# Mutations at the interface of a histidine kinase minibinder

The target is a histidine kinase from Pseudomonadota, and the sequence used here may cover only one domain of it.

Target sequence: MNSMHSEVIEQASEAVLFADANEIIKIWNKKAELVFGYTSEEAIGRPLAIIIPDRFLSRHQDGYKGVMKTGVTAYDDEVLSVPAKRNDGSTISIEFSVSIIREKGEILGVLAIIRDTTGKWHKTKKT

Starting binder, 63 residues: SDEEEMMEDAKQEAFDKYRKLKRLLKENEGGDPELEKRLKAAISAVETAFWLALGIPIEKALQ

Modelled complex:
């Protein structure tokens, strides 16, 4: 049971990560390793900050606290494109959707489904 | 820089989505309650994603 769920997440065709209410990474699938450059061993237990560009880090931390306090409705279709940082420090463009994960009313954290859109972003800028 | 341009693109995309969803919600006022529920959920999702990514509530950023 747990083994099958782990393999389904690991092999998902898009990057999957989960950070708890303290912003600590708890799930980091195979595609997340490819997109961001960190292995799951390197990422799990680390703050989500490792993928946030340095110039936005402070505001990201404030945003995360705010979201955890207010508890918002889960959603599935709306995505935003934003810059993110790889392990080598390079900037990528990602498109992500977010769900707030709850258990018995308690917020457990944020699930993000992520697609690397760096190539798409560069193509759009050519116009 | 690419980071700055990507961030500005993100803001503009989010503003466009947010304004469109708000408009649709207002147009559905008193209409289909299931559509109302879905529009409110979509608005909340944009607010959440924006706050997580950009660190400021979207309504404040629009001012």
């Amino acid at each position: 049971m747990n083994s099958m769920h782990s393999e389904v997440i690991e092999q998902a065709s898009e990057a999957v990560l989960f950070a708890d209410a303290n912003e600590i990474i708890k799930i980091w699938n195979k595609k997340a390793e490819l997109v961001f450059g960190y292995t799951s061993e390197e990422a799990i237990g680390r703050p989500l900050a490792i993928i946030i560009p340095d110039r936005f880090l402070s505001r990201h931390q404030d945003g995360y606290k705010g979201v955890m306090k207010t508890g918002v409705t889960a959603y599935d279709d709306e995505v935003l494109s934003v810059p993110a940082k790889r392990n080598d420090g390079s900037t990528i463009s990602i498109e992500f959707s977010v769900s707030i994960i709850r258990e018995k009313g308690e917020i457990l954290g944020v699930l993000a489904i992520i697609r690397d859109t760096t190539g798409k972003w560069h193509k759009t800028k050519k116009t | 820089s690419d980071e700055e341009e990507m961030m500005e693109d993100a803001k503009q995309e989010a503003f466009d989505k947010y304004r469109k969803l708000k408009r649709l919600l207002k147009e559905n006022e008193g209409g289909d309650p299931e559509l109302e529920k879905r529009l409110k959920a979509a608005i909340s999702a944009v607010e959440t994603a924006f706050w997580l990514a950009l660190g400021i509530p979207i309504e404040k950023a629009l001012q």

The site spans helices, strands and loops. The target's strands supply Leu80, Val82, Pro83, Phe96 and Val98, its helices supply Arg55, Phe56, Val67 and Trp121, and a loop carries Val72 through Val79. The binder meets this surface with two helices.

All structures and outcomes here are computed from models of the interface, so every statement about binding is a prediction.

## Step 1: E5I and L52E

With E5I and L52E, the design is expected to be a much weaker binder. Originally, Glu5 in binder helix 1 rests on target Trp121, while Leu52 in helix 2 sits among target Tyr64, Val67 and Val98. The variant has no reliable placement on the target. Burying a carboxylate among those nonpolar side chains is a plausible cause, though the two mutations are not tested separately. The starting design stays.

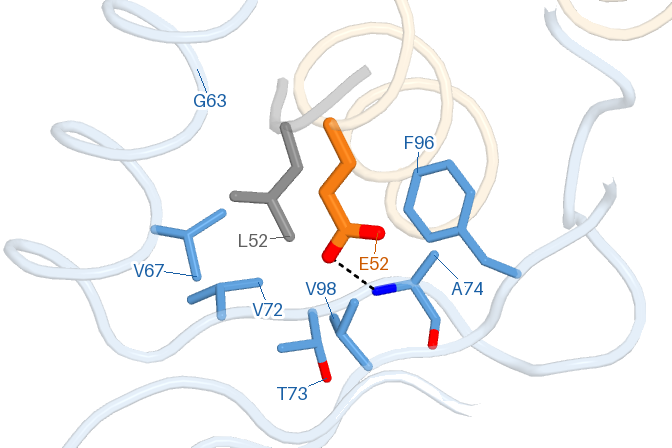
L52E near target Val67, Phe96 and Val98, with the old side chain in gray, the new one in orange and target residues in blue. Dashes in these pictures mark polar contacts in a single prediction; some don't hold up in repeat predictions, and the text doesn't count them.

## Step 2: A14V and W51N

The calculation strongly disfavors A14V with W51N. Binder Ala14 had touched target Leu80, and binder Trp51 had covered target Gly63, Gly66, Val67 and Thr70. The model now finds no convincing complex. Valine may crowd Leu80, or the small, polar asparagine may leave the flat helical face uncovered.

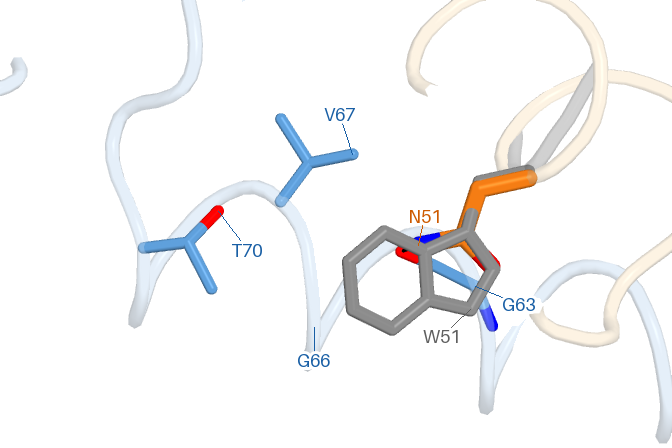
W51N beside target Gly63, Gly66, Val67 and Thr70.

## Step 3: E13Q

E13Q leaves the modelled interface about as good as before. Binder Glu13 lies near the like charge of target Glu95, whereas the neutral glutamine only grazes target Ser81. Any relief from repulsion may be offset as binder Lys11 comes close to target Arg59. The mutation is not kept.

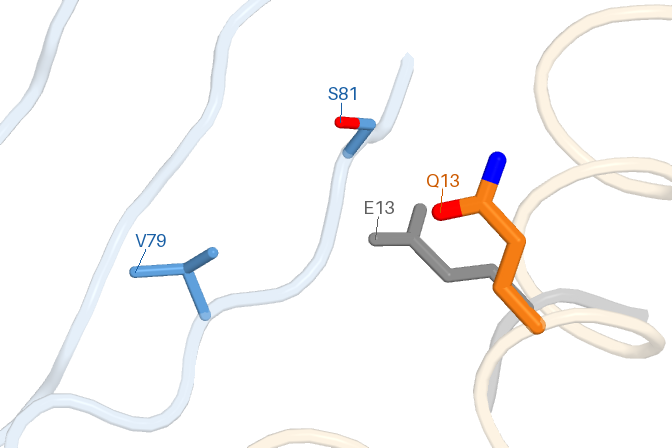
E13Q with target Val79 and Ser81.

## Step 4: K17E

Predicted binding is essentially unchanged by K17E. Binder Lys17 forms a salt bridge with target Glu78 and a hydrogen bond to the backbone of target Val79. Glutamate gives up both and lies against Glu78 despite their shared charge. Elsewhere, binder Thr48 gains contact with target Ala74, and binder Lys11 again nears target Arg59. The salt bridge seems to contribute little, but lysine stays.

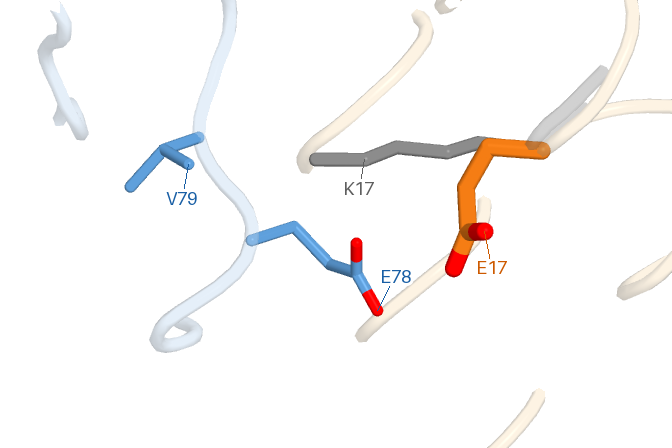
K17E next to target Glu78 and Val79.

## Step 5: E13D and V46A

E13D with V46A makes the design far less likely to bind, by the model. Both mutations shorten binder side chains: Glu13 near target Glu95, and Val46 against target Glu78. No dependable binding geometry remains. Aspartate is a poorer helix former and alanine offers less packing surface, but the old contacts do not explain so large a loss.

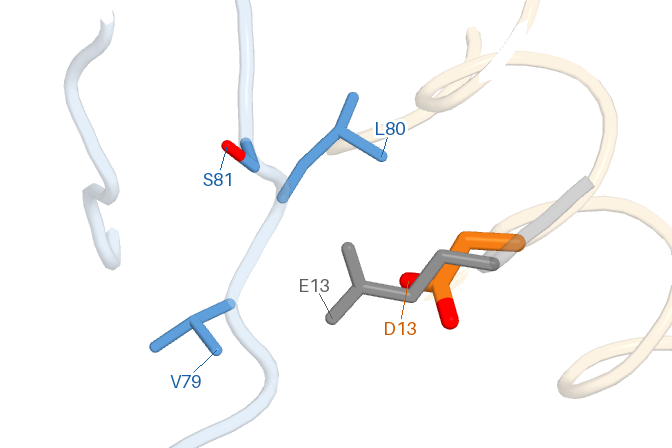
E13D alongside target Val79, Leu80 and Ser81.

## Step 6: R38Q and L54V

The calculation is indifferent to R38Q with L54V. In binder helix 2, position 38 makes no lasting target contact with either side chain, and position 54 only brushes target Arg59 before and after. Binder Thr48 loses contact with target Val98, and binder Lys11 approaches Arg59. Both mutated positions appear peripheral, and neither change is carried forward.

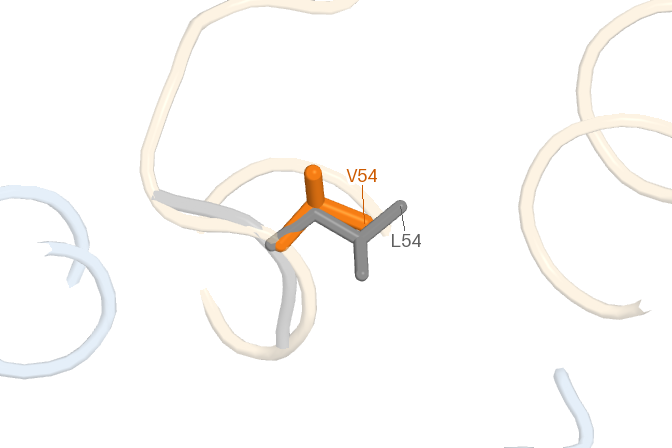
L54V, with no target residue close enough to be drawn.

## Step 7: T48P

With T48P, the modelled interface deteriorates sharply. Binder Thr48 had nestled against target Val67, Val72 and Val98, and the proline variant cannot be placed with confidence. Proline lacks the amide hydrogen that a helix needs for its backbone hydrogen bonds, so it probably distorts helix 2 where it meets these valines.

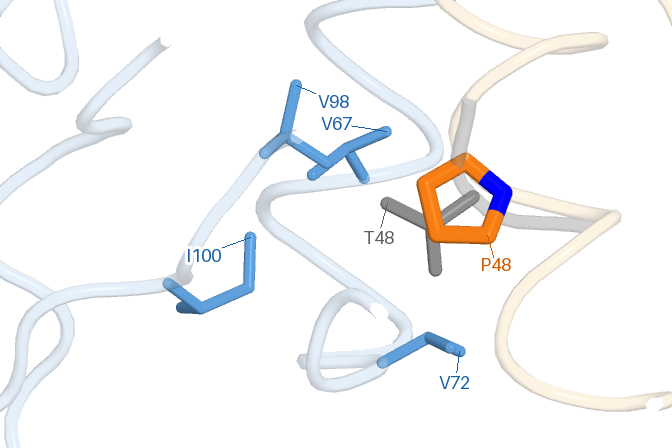
T48P among target Val67, Val72, Val98 and Ile100.

## Step 8: W51F

W51F is expected to bind about as well as the best design so far. Phenylalanine retains the tryptophan's contacts with target Gly63, Gly66 and Val67 but no longer reaches Thr70. Glycines leave a helix surface open to a flat ring, and the smaller ring apparently suffices. With no gain, the binder keeps Trp51.

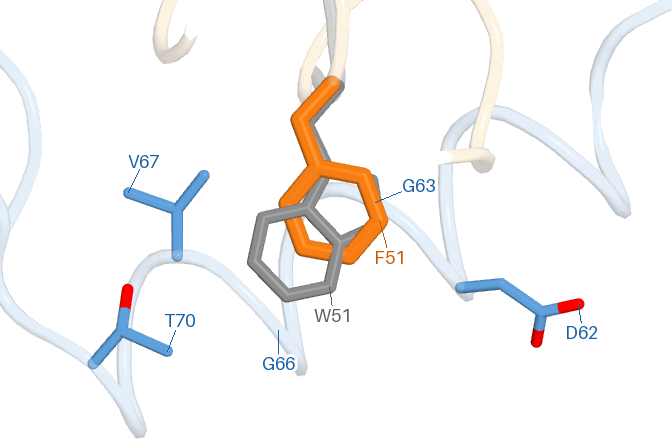
W51F facing target Gly63, Gly66, Val67 and Thr70.

## Step 9: D2W and E5D

Together, D2W and E5D are predicted to give a weaker binder. Binder Asp2 touches target Trp121, and tryptophan extends that contact to target Thr91 and His122. Binder position 5 stays on Trp121, while binder Ser1 gains a hydrogen bond to target Arg55. These added contacts do not account for the decline, and neither mutation is retained.

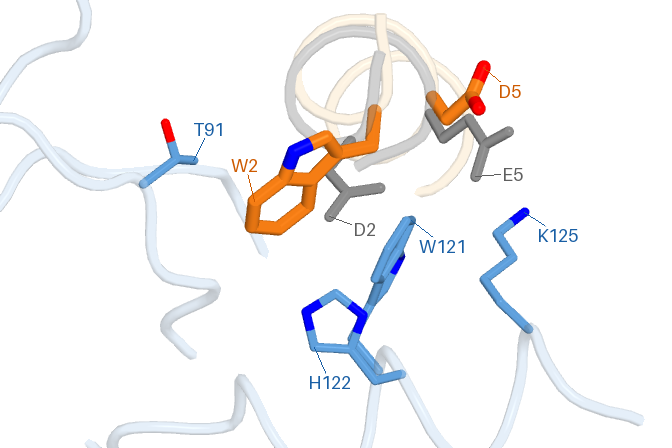
D2W and E5D near target Thr91, Trp121, His122 and Lys125.

## Step 10: L52P

L52P is heavily disfavored by the calculation. Binder Leu52 had fitted against target Tyr64, Val67 and Val98, with a hydrogen bond from its backbone to target His60. With proline, the model settles on no clear bound arrangement. Losing leucine's nonpolar bulk could explain both this result and step 1, and proline may also bend the helix.

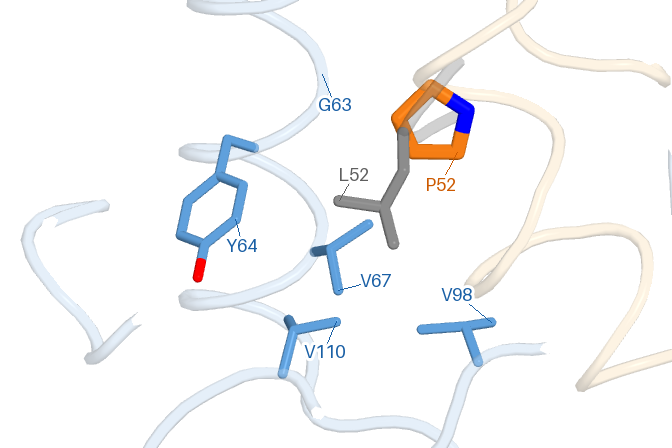
L52P laid onto the earlier design's pose, by target Tyr64, Val67, Val98 and Val110.

## Step 11: M6R and A14M

By the model, binding becomes much less likely with M6R and A14M. Binder Met6 had lain among target Pro83, Thr91, Ile92, Ser93 and Trp121, and binder Ala14 against target Leu80. The variant's position is uncertain. Arginine's charge may suit the methionine site poorly, or a larger residue at 14 may collide with Leu80, a possibility shared with step 2.

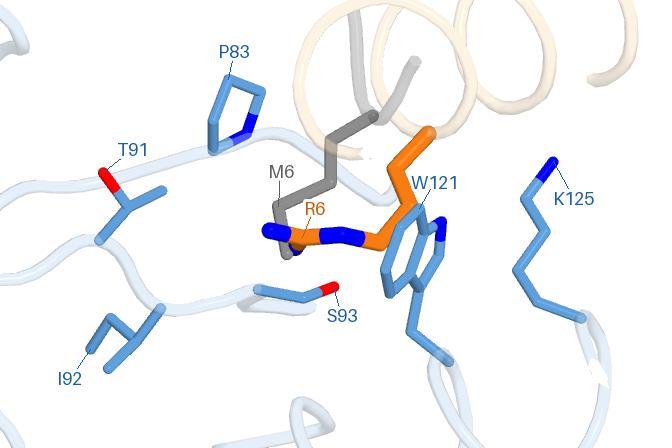
M6R overlaid on the earlier design's pose, amid target Pro83, Thr91, Ile92, Ser93 and Trp121.

## Step 12: A49P

A49P yields what is expected to be a far weaker binder. Binder Ala49 had faced target Leu80 and Phe96, and no trustworthy complex emerges after the change. As at positions 48 and 52, the likely problem is proline's disruption of the helix 2 backbone.

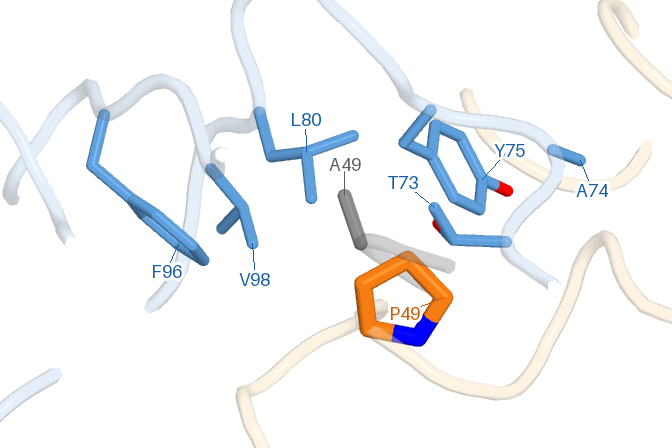
A49P near target Tyr75, Leu80, Phe96 and Val98.

## Step 13: E4R and M6K

The modelled interface deteriorates severely under E4R and M6K. Binder Glu4 had formed a salt bridge with target Arg55, which an arginine would tend to repel. Lysine, like arginine in step 11, puts a charge where binder Met6 lay between target Pro83 and Trp121. Either change could explain why the variant finds no definite placement. The starting design is still the best design so far.

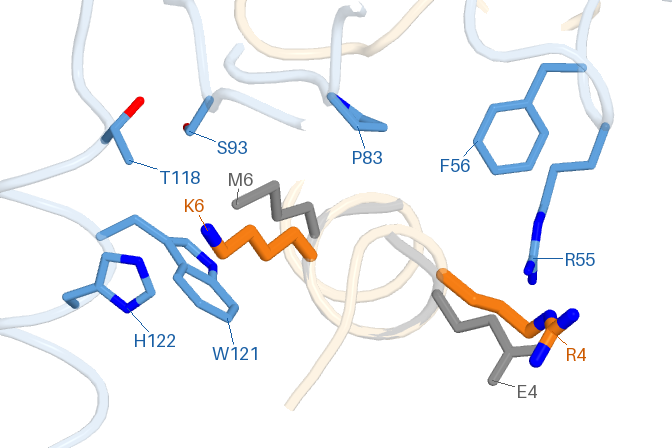
M6K and E4R superimposed on the earlier design's pose, with target Arg55, Phe56, Pro83 and Trp121.

## Step 14: E3D

With E3D, the modelled interface improves. Binder Glu3 had touched target Pro53, paired with Arg55 and hydrogen-bonded to Thr91. Aspartate lets go of Thr91, keeps Pro53 and the salt bridge, and now tucks against target Arg55, Phe56 and Pro83. Binder Glu13 also gains a hydrogen bond to the backbone of target Ser81. The shorter acid may let helix 1 sit more snugly while preserving the charge pair. E3D is carried forward.

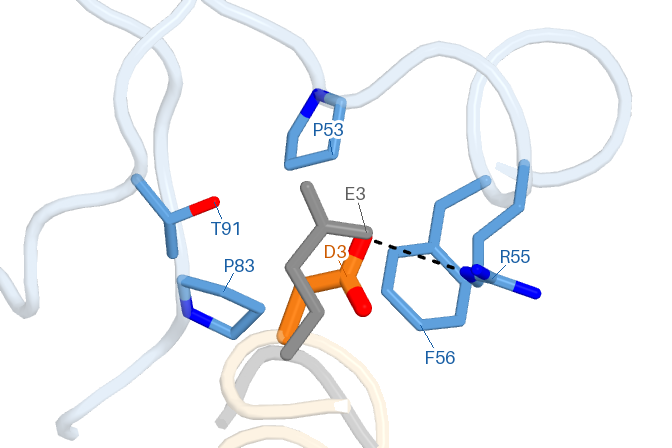
E3D with target Pro53, Arg55, Phe56, Pro83 and Thr91.

## Step 15: E13H

Adding E13H makes binding less likely, by the model. Binder Glu13's new hydrogen bond to the target Ser81 backbone disappears, and histidine finds no stable partner. Binder Thr48 also loses a contact with target Ile100 that it makes in the best design so far. These losses may explain the decline, and Glu13 stays.

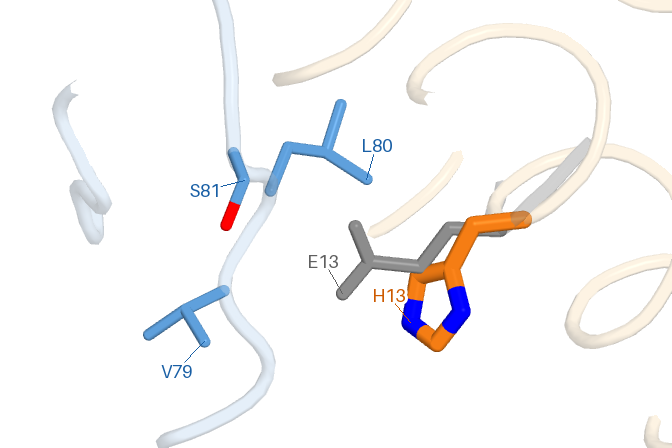
E13H beside target Val79, Leu80 and Ser81.

## Step 16: A53F

The calculation disfavors A53F by a wide margin. Binder Ala53 touches target Phe96, and phenylalanine additionally reaches target Ile52 and Val82. Although those neighbors suit an aromatic ring chemically, there may be too little room for one without straining the fit of helix 2. Alanine is retained.

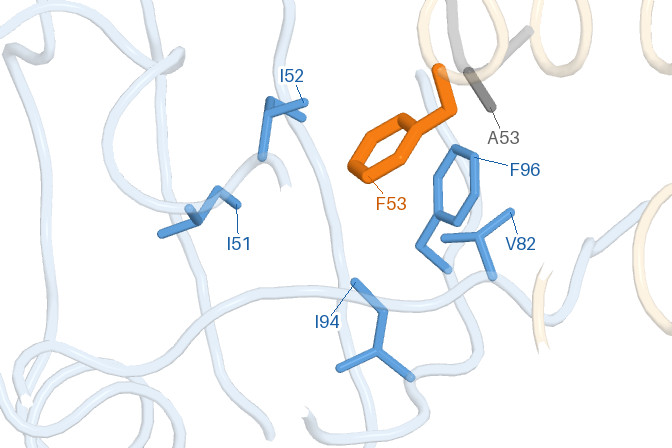
A53F among target Ile52, Val82, Ile94 and Phe96.

## Step 17: A10V and S44Q

A10V with S44Q is expected to make a much weaker binder. At binder position 10, valine adds target Leu80 to alanine's contact with Val82. At 44, glutamine trades serine's hydrogen bond to the target Thr73 backbone for contact with Val72. Binder Glu13 loses its bond to target Ser81, and binder Thr48 separates from target Ile100. The branched valine might lift helix 1 away from the strand, but its effect cannot be separated from the glutamine's. Neither is kept.

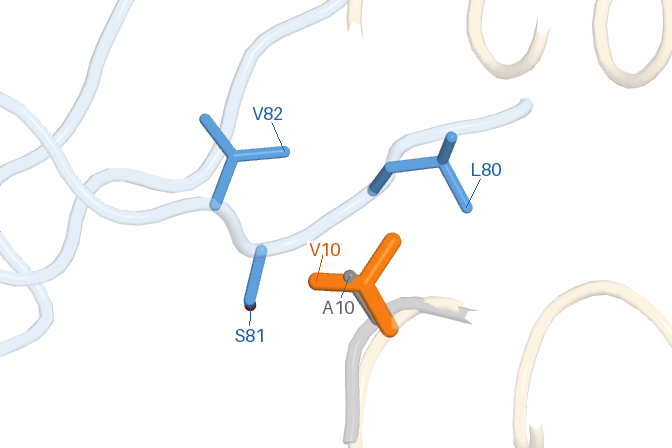
A10V against target Leu80, Ser81 and Val82.

## Step 18: T48V

T48V is expected to be a stronger binder than the best design so far. Binder Thr48 is surrounded by target Val67, Ala74, Val98 and Ile100, and valine keeps them all while adding Val72. It has nearly the same shape as threonine, with a methyl in place of the hydroxyl, which probably suits this nonpolar pocket better. T48V joins E3D.

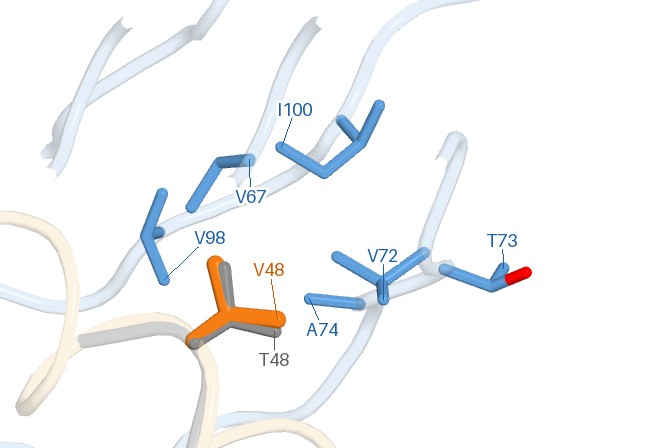
T48V surrounded by target Val67, Val72, Ala74, Val98 and Ile100.

## Step 19: L21Y and A49M

The pair L21Y and A49M is favored by the calculation. Binder Leu21 had no persistent target contact, whereas tyrosine lies against target Glu78 and hydrogen-bonds to it. Binder Met49 keeps alanine's contacts with target Leu80 and Phe96 and extends to Glu78, Val79 and Val98.

Contacts along the target loop also shift. Binder Lys17 now presses against Glu78 and binder Ala41 against Asp76, while binder Ser44 loses its bond to Thr73 and binder Val46 leaves Glu78. The flexible methionine may fill spare space and the tyrosine may steady the loop, but neither can be credited alone. Both are kept.

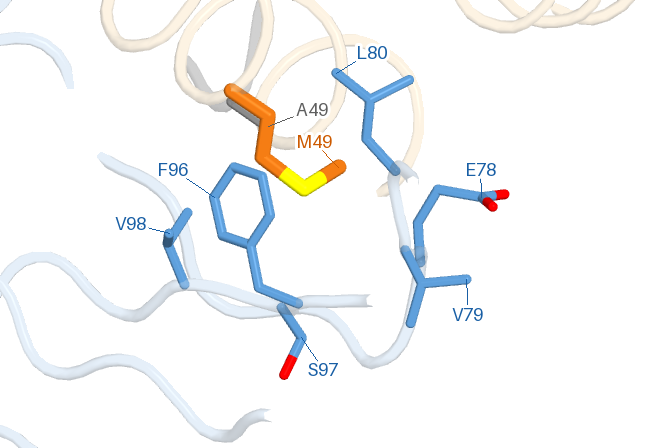
A49M with target Glu78, Val79, Leu80, Phe96 and Val98.

## The design with E3D, L21Y, T48V and A49M

The best design overall combines these four mutations. It has a confidently modelled interface and is expected to be a much stronger binder than the starting design.

Final sequence: SDDEEMMEDAKQEAFDKYRKYKRLLKENEGGDPELEKRLKAAISAVEVMFWLALGIPIEKALQ

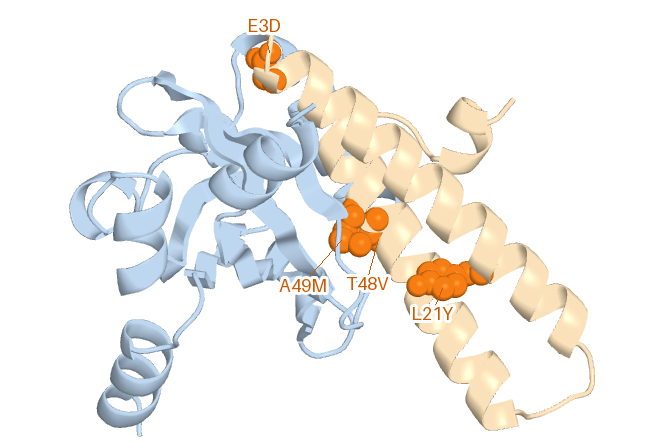
The whole final complex, with the target in pale blue, the binder in pale orange and the side chains changed by E3D, L21Y, T48V and A49M as orange spheres.

## What this target wants from a binder

The predictions favor an unbroken helix 2 that presents nonpolar side chains to target Val67, Leu80, Phe96 and Val98. On the binder, that means valine over threonine at 48, leucine at 52 and a small residue at 53. Either tryptophan or phenylalanine serves at 51, over the target's glycines. Methionine at 49 is favored together with tyrosine at 21, which engages target Glu78.

On helix 1, the model prefers aspartate to glutamate at 3, next to target Arg55. The best design also retains Glu4 against that arginine, Met6 between target Pro83 and Trp121, and Glu13 at the target Ser81 backbone. The binder's charge at 17 appears to matter little.

The predictions argue against proline at binder positions 48, 49 and 52, phenylalanine at 53 and histidine at 13. Charges at 6 or 52, asparagine at 51 and residues larger than alanine at 10 or 14 also look unfavorable, although that evidence comes only from paired mutations. Extra contacts alone do not improve predicted binding, and the calculation tends to favor side chains that match both the polarity of their site and the room available.